# Mutating an antibody Fv against a Bacillaceae glutaredoxin family protein

The target is a glutaredoxin family protein from Bacillaceae, with the sequence: MNIVVYSHSNCIYCNHQKQWMEENNIEFQEKDIKNDQESYMEFLKIKAPGTPFTIIKTKKTEHQIIGFNKEQLTKLLLQPNRMEQ

The starting Fv, numbered sequentially along its heavy (H:) and light (L:) chains, is: VH: DVQLQESGPSLVKPSQTLSLTCSVTGDTSSVKKLSWIRKFPGNRLEYMGYVLFNGGTYYNPSLKSRISITRDTSKNQYYLDLNSVTTEDTATYYCANGTLDYWGQGTLVTVSA VL: DIVLTQSPATLSVTPGNSVSLSCRASQSVGNWLHWYQQKSHESPRLLIKFASTRLSGIPSRFSGSGSGTDFTLSINSVETEDFGMYFCQQRITNNPTFGGGTKLEIK

All structures described here, and all gains, losses and neutral effects, are computational estimates rather than measurements.

## Step 1: H:N54Y and L:F50Y

H:N54, in CDR-H2, hydrogen-bonds to N2 of the target (whose residues carry no prefix), while L:F50, in CDR-L2, rests against the helical residues Q19 and E22. With tyrosine at both positions, predicted binding is essentially unchanged, and the starting design remains the parent sequence.

H:Y54 lies against M1 and N2 and bonds to the M1 backbone. L:Y50 keeps the Q19 contact and hydrogen-bonds to E22, but H:K33 loses its salt bridge to E27. Gains and losses may cancel.

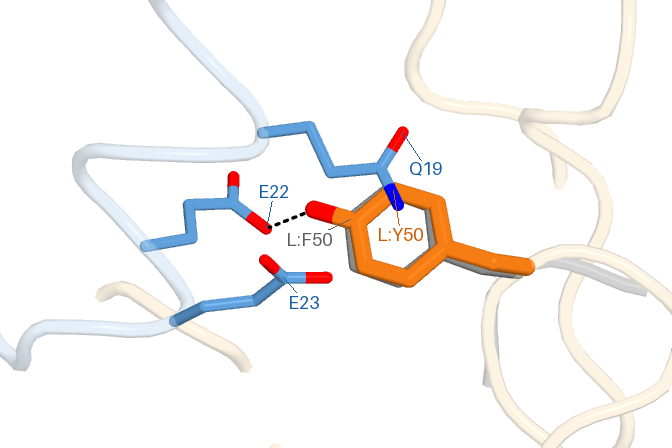
L:F50Y beside Q19, E22 and E23, with the old side chain in gray, the new one in orange and target residues in blue. Only one of the repeated predictions is pictured each time, with dashes for its possible hydrogen bonds; the discussion ignores those that don't recur across predictions.

## Step 2: H:K33G and L:F50Y

H:K33, in CDR-H1, packs against E27 and pairs with its charge. Its replacement by glycine accompanies the same tyrosine substitution at L:F50, over Q19 and E22. The pair is predicted to diminish binding sharply and is discarded.

No reliable binding mode emerges. Since L:F50Y was tolerated in step 1, suspicion falls on the glycine. That step also lost the salt bridge without net cost, so the bulk of the lysine may matter as well as its charge.

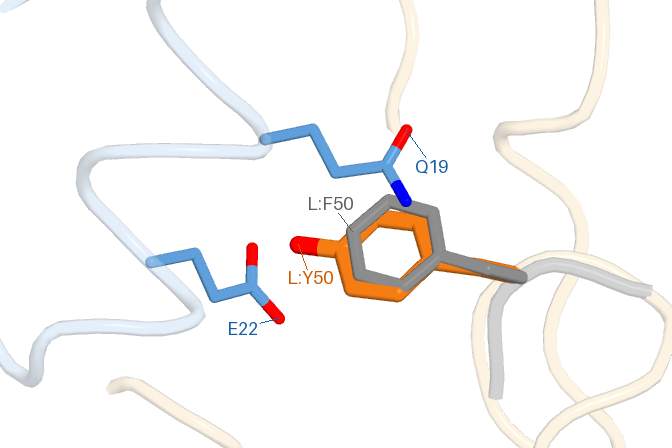
L:F50Y near Q19 and E22, with the variant superimposed on the earlier design's pose.

## Step 3: H:N54Y and H:T99R

Tyrosine again replaces H:N54, the partner of N2, while arginine replaces H:T99, a CDR-H3 residue touching E22. This combination outperforms the parent sequence in silico and takes its place.

H:Y54 contacts M1 and bonds to its backbone. H:R99 retains E22, hydrogen-bonds to N25 and takes over the E27 salt bridge from H:K33. A long cationic side chain suits this acidic patch and is the likelier source of the gain, although it is not tested alone.

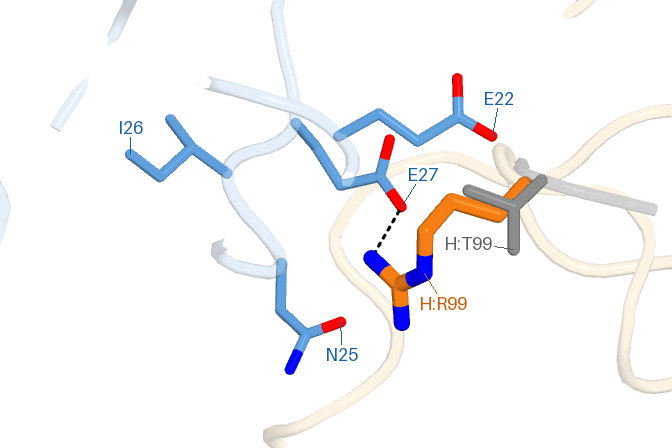
H:T99R with target residues E22, N25, I26 and E27.

## Step 4: H:R99I and L:F50R

H:R99 spans E22, N25 and E27, and L:F50 covers Q19 and E22. Changing them to isoleucine and arginine, respectively, is computed to be highly unfavorable, so the parent sequence stands.

The variant cannot be placed on the target with confidence. Isoleucine lacks the polar groups of arginine, and the light chain gives up an aromatic face against the helix. Either loss could be responsible.

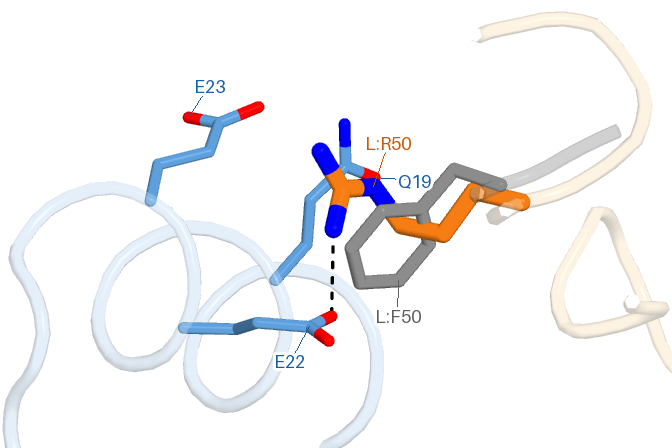
L:F50R alongside Q19, E22 and E23.

## Step 5: L:W32N and L:R91Y

L:W32, in CDR-L1, lies across K18 and Q19, and L:R91, in CDR-L3, forms a salt bridge with E22. Together the mutations are predicted to destabilize the complex severely, and neither is kept.

L:N32 hydrogen-bonds to N15, and L:Y91 makes a backbone hydrogen bond with K18. These bonds appear to be poor compensation for a broad ring and an ion pair on the same helix.

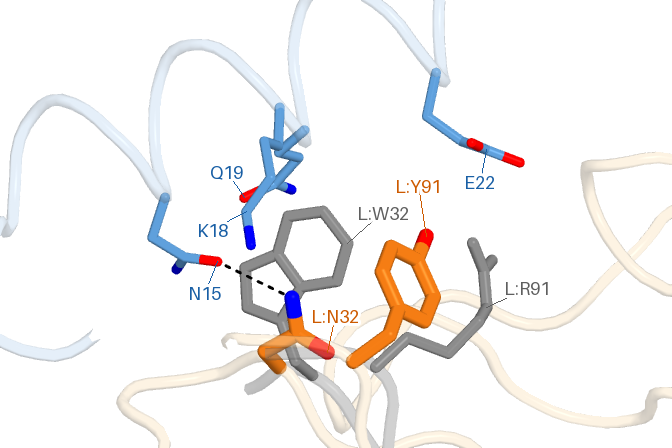
L:W32N and L:R91Y facing N15, K18, Q19 and E22.

## Step 6: H:L52Q

H:L52, in CDR-H2, packs against F28 and Q29, where a target loop enters a strand. Glutamine here underperforms the parent sequence in silico by a wide margin and is rejected.

H:Q52 still touches Q29, but exchanges packing against F28 for a hydrogen bond to its backbone. The site probably favors a nonpolar side chain, since burying an amide carries a desolvation cost that one bond may not repay.

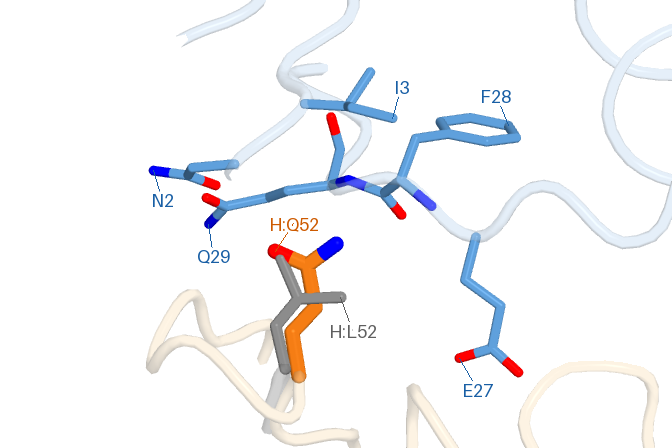
H:L52Q amid N2, I3, E27, F28 and Q29.

## Step 7: H:G56D

H:G56, in CDR-H2, only grazes Q29. Predicted binding is reduced with aspartate, and the glycine stays.

H:D56 does pack against Q29, but H:Y50 loses its hydrogen bond to the E30 backbone, and the E27 salt bridge passes from H:R99 to H:K33. The added side chain may shift the loop, and its negative charge may be unwelcome near an acidic stretch of the target.

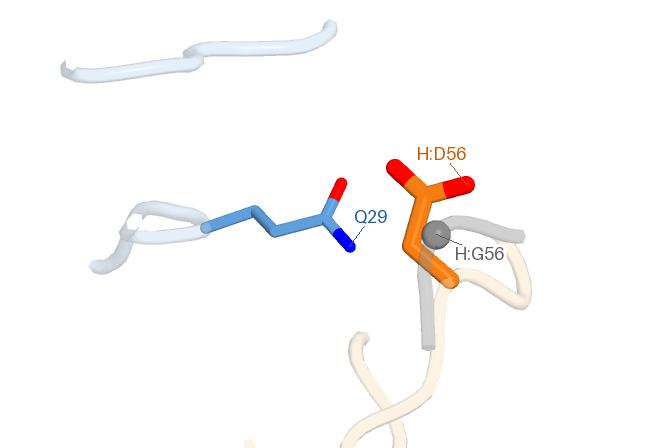
H:G56D next to Q29.

## Step 8: H:K32R and L:R91Y

H:K32, in CDR-H1, leans on E27, while L:R91 is paired with E22. The double mutation is computed to be unfavorable and is not carried forward.

H:R32 touches E27 much as lysine did, and the E27 salt bridge again moves from H:R99 to H:K33. L:Y91 finds no lasting partner. Both variants containing L:R91Y fare poorly, which suggests that the ion pair with E22 matters, though neither isolates it.

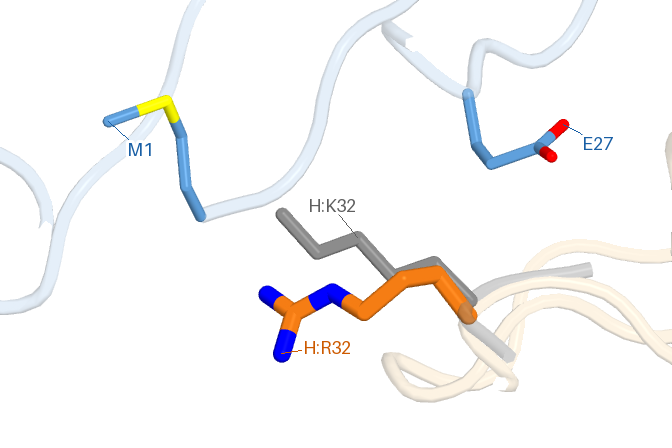
H:K32R with M1 and E27.

## Step 9: H:G98R and H:R99Q

These mutations move the CDR-H3 arginine back one position, from H:R99, which engages E22, N25 and E27, to H:G98, which scarcely reaches E27. The shift is predicted to diminish binding, and the parent sequence is retained.

H:R98 bonds to the backbone of E22. H:Q99 preserves the E22 contact and the N25 hydrogen bond, but neither residue forms a salt bridge. Positive charge seems useful only when suitably placed, although losing the flexible glycine could also contribute.

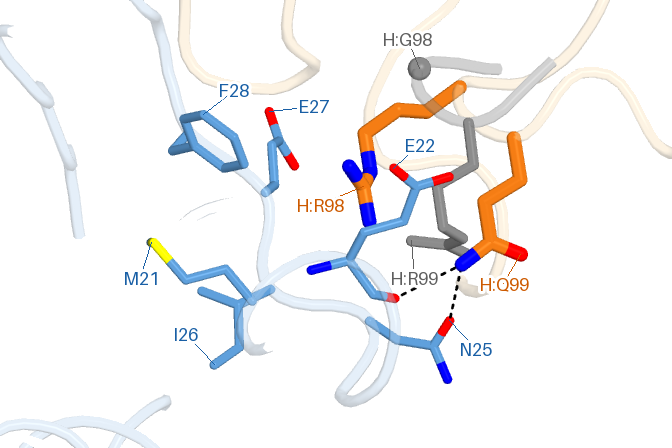
H:G98R and H:R99Q near M21, E22, N25, I26, E27 and F28.

## Step 10: H:T57W

H:T57, in CDR-H2, makes a backbone hydrogen bond with Q29. Tryptophan is predicted to boost binding, and this variant becomes the parent sequence.

H:W57 makes the same bond and adds no evident contact, so the interface does not explain the gain. The ring might steady the binder's own loop, but that is conjecture.

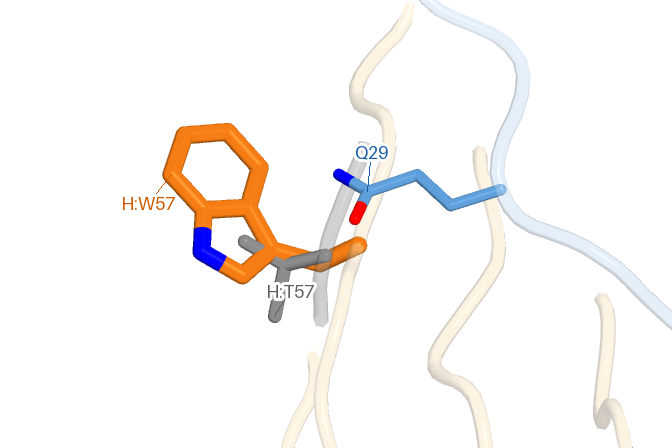
H:T57W beside Q29.

## Step 11: H:W57M and H:R99L

Methionine replaces H:W57, with its backbone bond to Q29, and leucine replaces H:R99, the partner of E22, N25 and E27. The variant underperforms in silico and is set aside.

H:M57 keeps the backbone bond, whereas H:L99 touches only E22. New contacts appear from H:K33 to E27, H:Y50 to Q29 and L:W32 to E22, apparently without making up the difference. Lost polar interactions at H:99 are a plausible cause, but the pair also removes the tryptophan favored in step 10.

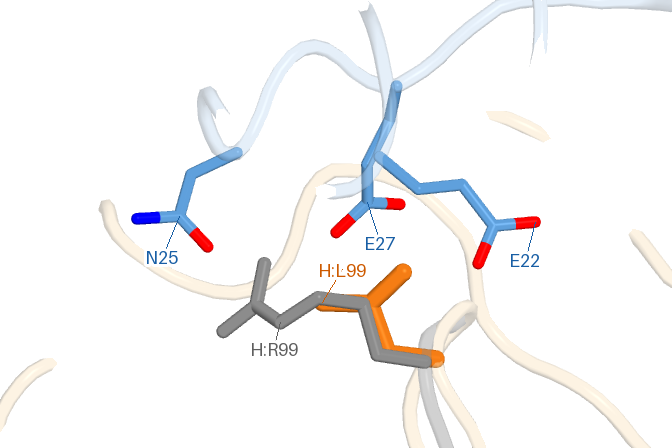
H:R99L with E22, N25 and E27.

## Step 12: H:K32G

H:K32 rests against E27. When it is cut back to glycine, predicted binding is about the same, and the parent sequence keeps its lysine.

H:G32 hardly meets E27, while H:Y50 gains a contact with Q29. This lysine therefore seems dispensable, a reminder that a residue can touch the target and contribute little.

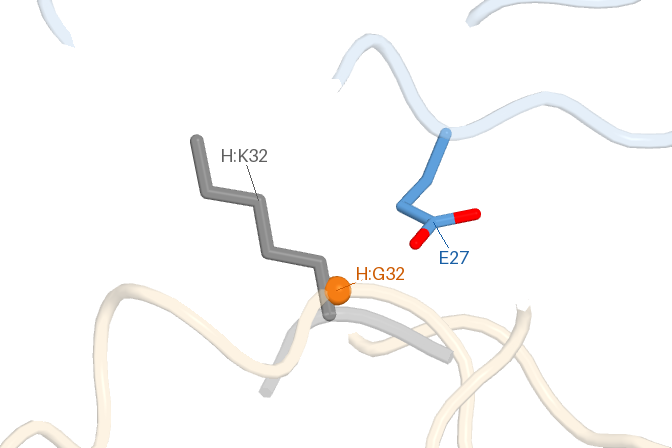
H:K32G opposite E27.

## Step 13: H:F53R and H:Y54W

In the current parent sequence, H:F53 has no persistent target contact and H:Y54 only brushes M1. Mutating these CDR-H2 neighbors is computed to be favorable, and both changes are carried forward.

H:W54 packs against N2, V4 and Q29, and H:L52 extends its contacts to E27. H:R53 remains away from the target. The broad indole probably helps by covering adjacent strand residues, though an indirect or electrostatic contribution from the arginine cannot be excluded.

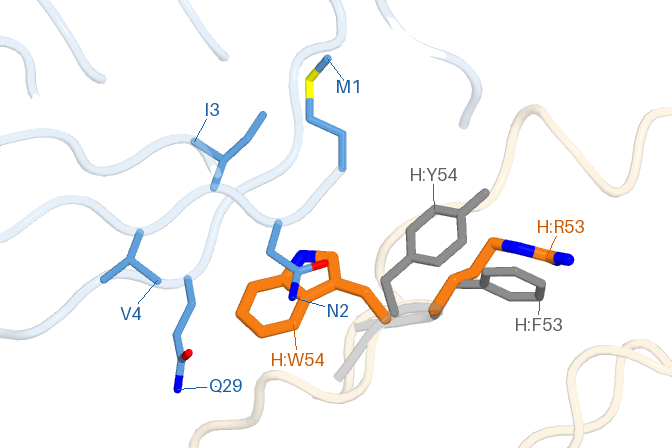
H:F53R and H:Y54W with M1, N2, I3, V4 and Q29.

## Step 14: L:N94D

L:N94, in CDR-L3, packs against E30 and hydrogen-bonds to its backbone. Aspartate is predicted to destabilize the complex greatly and is not adopted.

The variant has no dependable docked structure. Although similar in shape to asparagine, aspartate cannot donate a side-chain hydrogen bond, and it would bring negative charge toward E30 and D32. Both effects probably count against it.

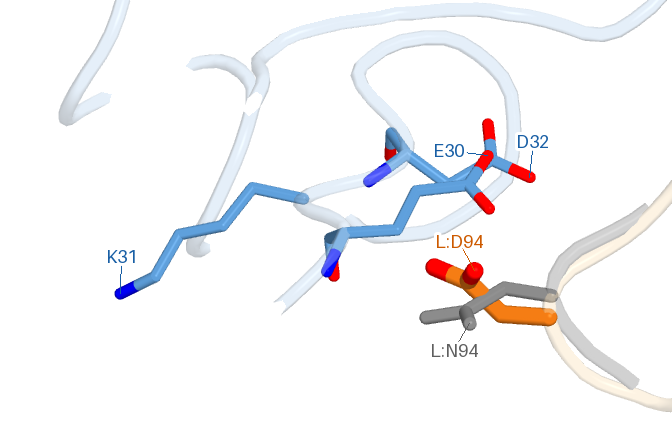
L:N94D near E30, K31 and D32, with the variant overlaid on the earlier design's pose.

## Step 15: H:Y50W

H:Y50, in CDR-H2, hydrogen-bonds to the E30 backbone. With tryptophan, predicted binding is greatly reduced, so the tyrosine is retained.

H:W50 packs against Q29 but loses that bond. H:K33 also releases the F28 backbone, H:L52 leaves E27 and H:W54 leaves V4. The larger ring, lacking the hydroxyl, appears to disturb the fit of several neighbors.

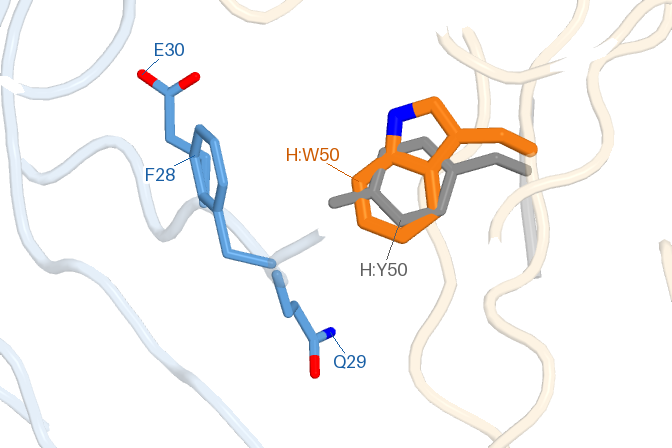
H:Y50W against F28, Q29 and E30.

## Step 16: H:L52S and L:N94Q

H:L52 now covers E27, F28 and Q29, while L:N94 holds the E30 backbone. Shortening the first and lengthening the second is computed to be strongly unfavorable, and both are discarded.

H:S52 barely reaches Q29, and L:Q94 touches E30 without the hydrogen bond. H:K32 and H:K33 gain backbone bonds with E27, and H:W54 shifts from V4 to F28, but the H:K33 salt bridge and the H:Y50 bond to E30 disappear. Steps 6 and 14 suggest that both positions are sensitive, so either mutation may be responsible.

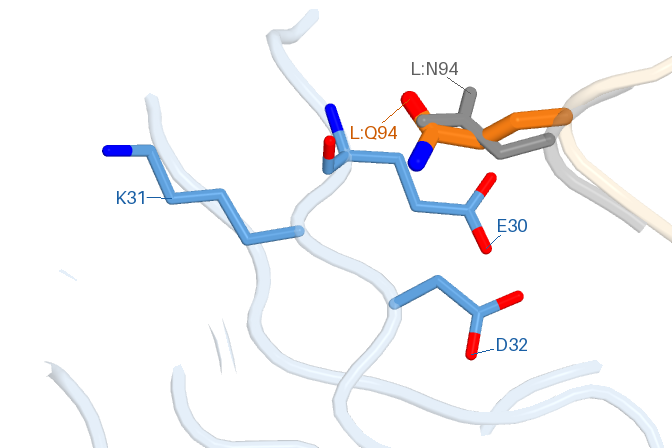
L:N94Q beside E30, K31 and D32.

## Step 17: H:W54L

H:W54 lies over N2, V4 and Q29. Leucine is predicted to diminish binding, leaving the parent sequence in place.

H:L54 touches only M1, and H:L52 loses its E27 contact. Hydrophobicity alone thus seems insufficient, and this single mutation supports a role for the breadth of the indole in step 13.

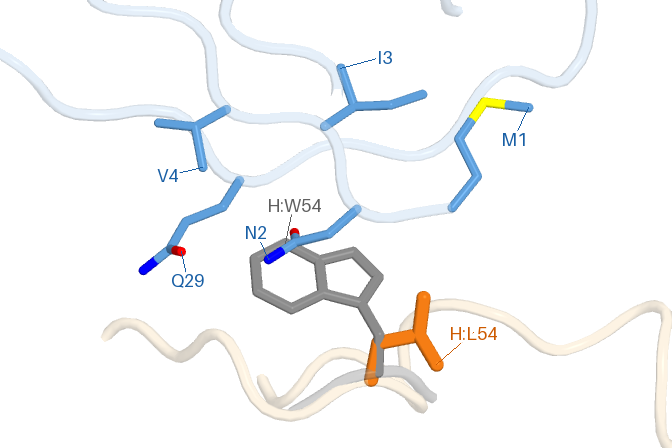
H:W54L with M1, N2, I3, V4 and Q29.

## The resulting design

The best design is that of step 13, which far outperforms the starting Fv in silico and has a confidently predicted interface. It differs from the start by H:F53R, H:N54W, H:T57W and H:T99R, with the light chain unchanged.

Its sequence is: VH: DVQLQESGPSLVKPSQTLSLTCSVTGDTSSVKKLSWIRKFPGNRLEYMGYVLRWGGWYYNPSLKSRISITRDTSKNQYYLDLNSVTTEDTATYYCANGRLDYWGQGTLVTVSA VL: DIVLTQSPATLSVTPGNSVSLSCRASQSVGNWLHWYQQKSHESPRLLIKFASTRLSGIPSRFSGSGSGTDFTLSINSVETEDFGMYFCQQRITNNPTFGGGTKLEIK

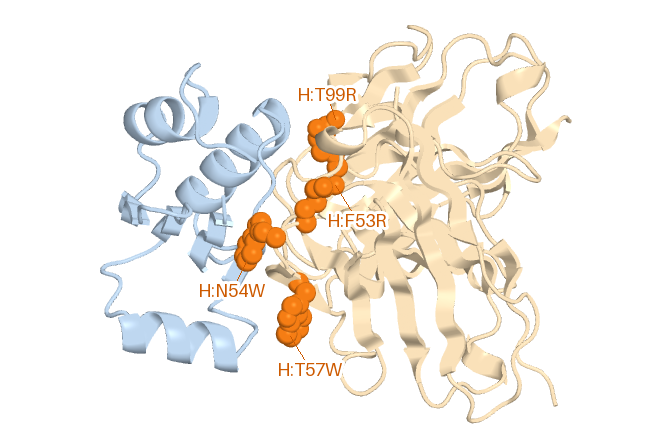
The whole final complex, with the target in pale blue, the binder in pale orange and side chains that differ from the start as orange spheres.

## What the target asks of a binder

Along the strands and adjoining loop, the predictions favor a broad aromatic at H:54 over N2, V4 and Q29, and nonpolar leucine at H:52 against E27, F28 and Q29. The E30 backbone is best met by tyrosine at H:50 and asparagine at L:94. Tryptophan is preferred at H:57, for reasons the contacts leave open.

Around E22 and E27, the predictions favor well-placed positive side chains, although the evidence comes from paired mutations. In the final model, L:R91 pairs with E22, H:K33 pairs with E27, and H:R99 touches E22 while bonding to N25. H:K32 appears optional. The helix is covered by the aromatic L:W32 and L:F50, supported by L:N31 and L:I92, which were never varied.

The predictions argue against aspartate at H:56 or L:94, polar residues at H:52, a larger ring at H:50 and leucine at H:54. They also discourage giving up established packing or ion pairs for an isolated new hydrogen bond.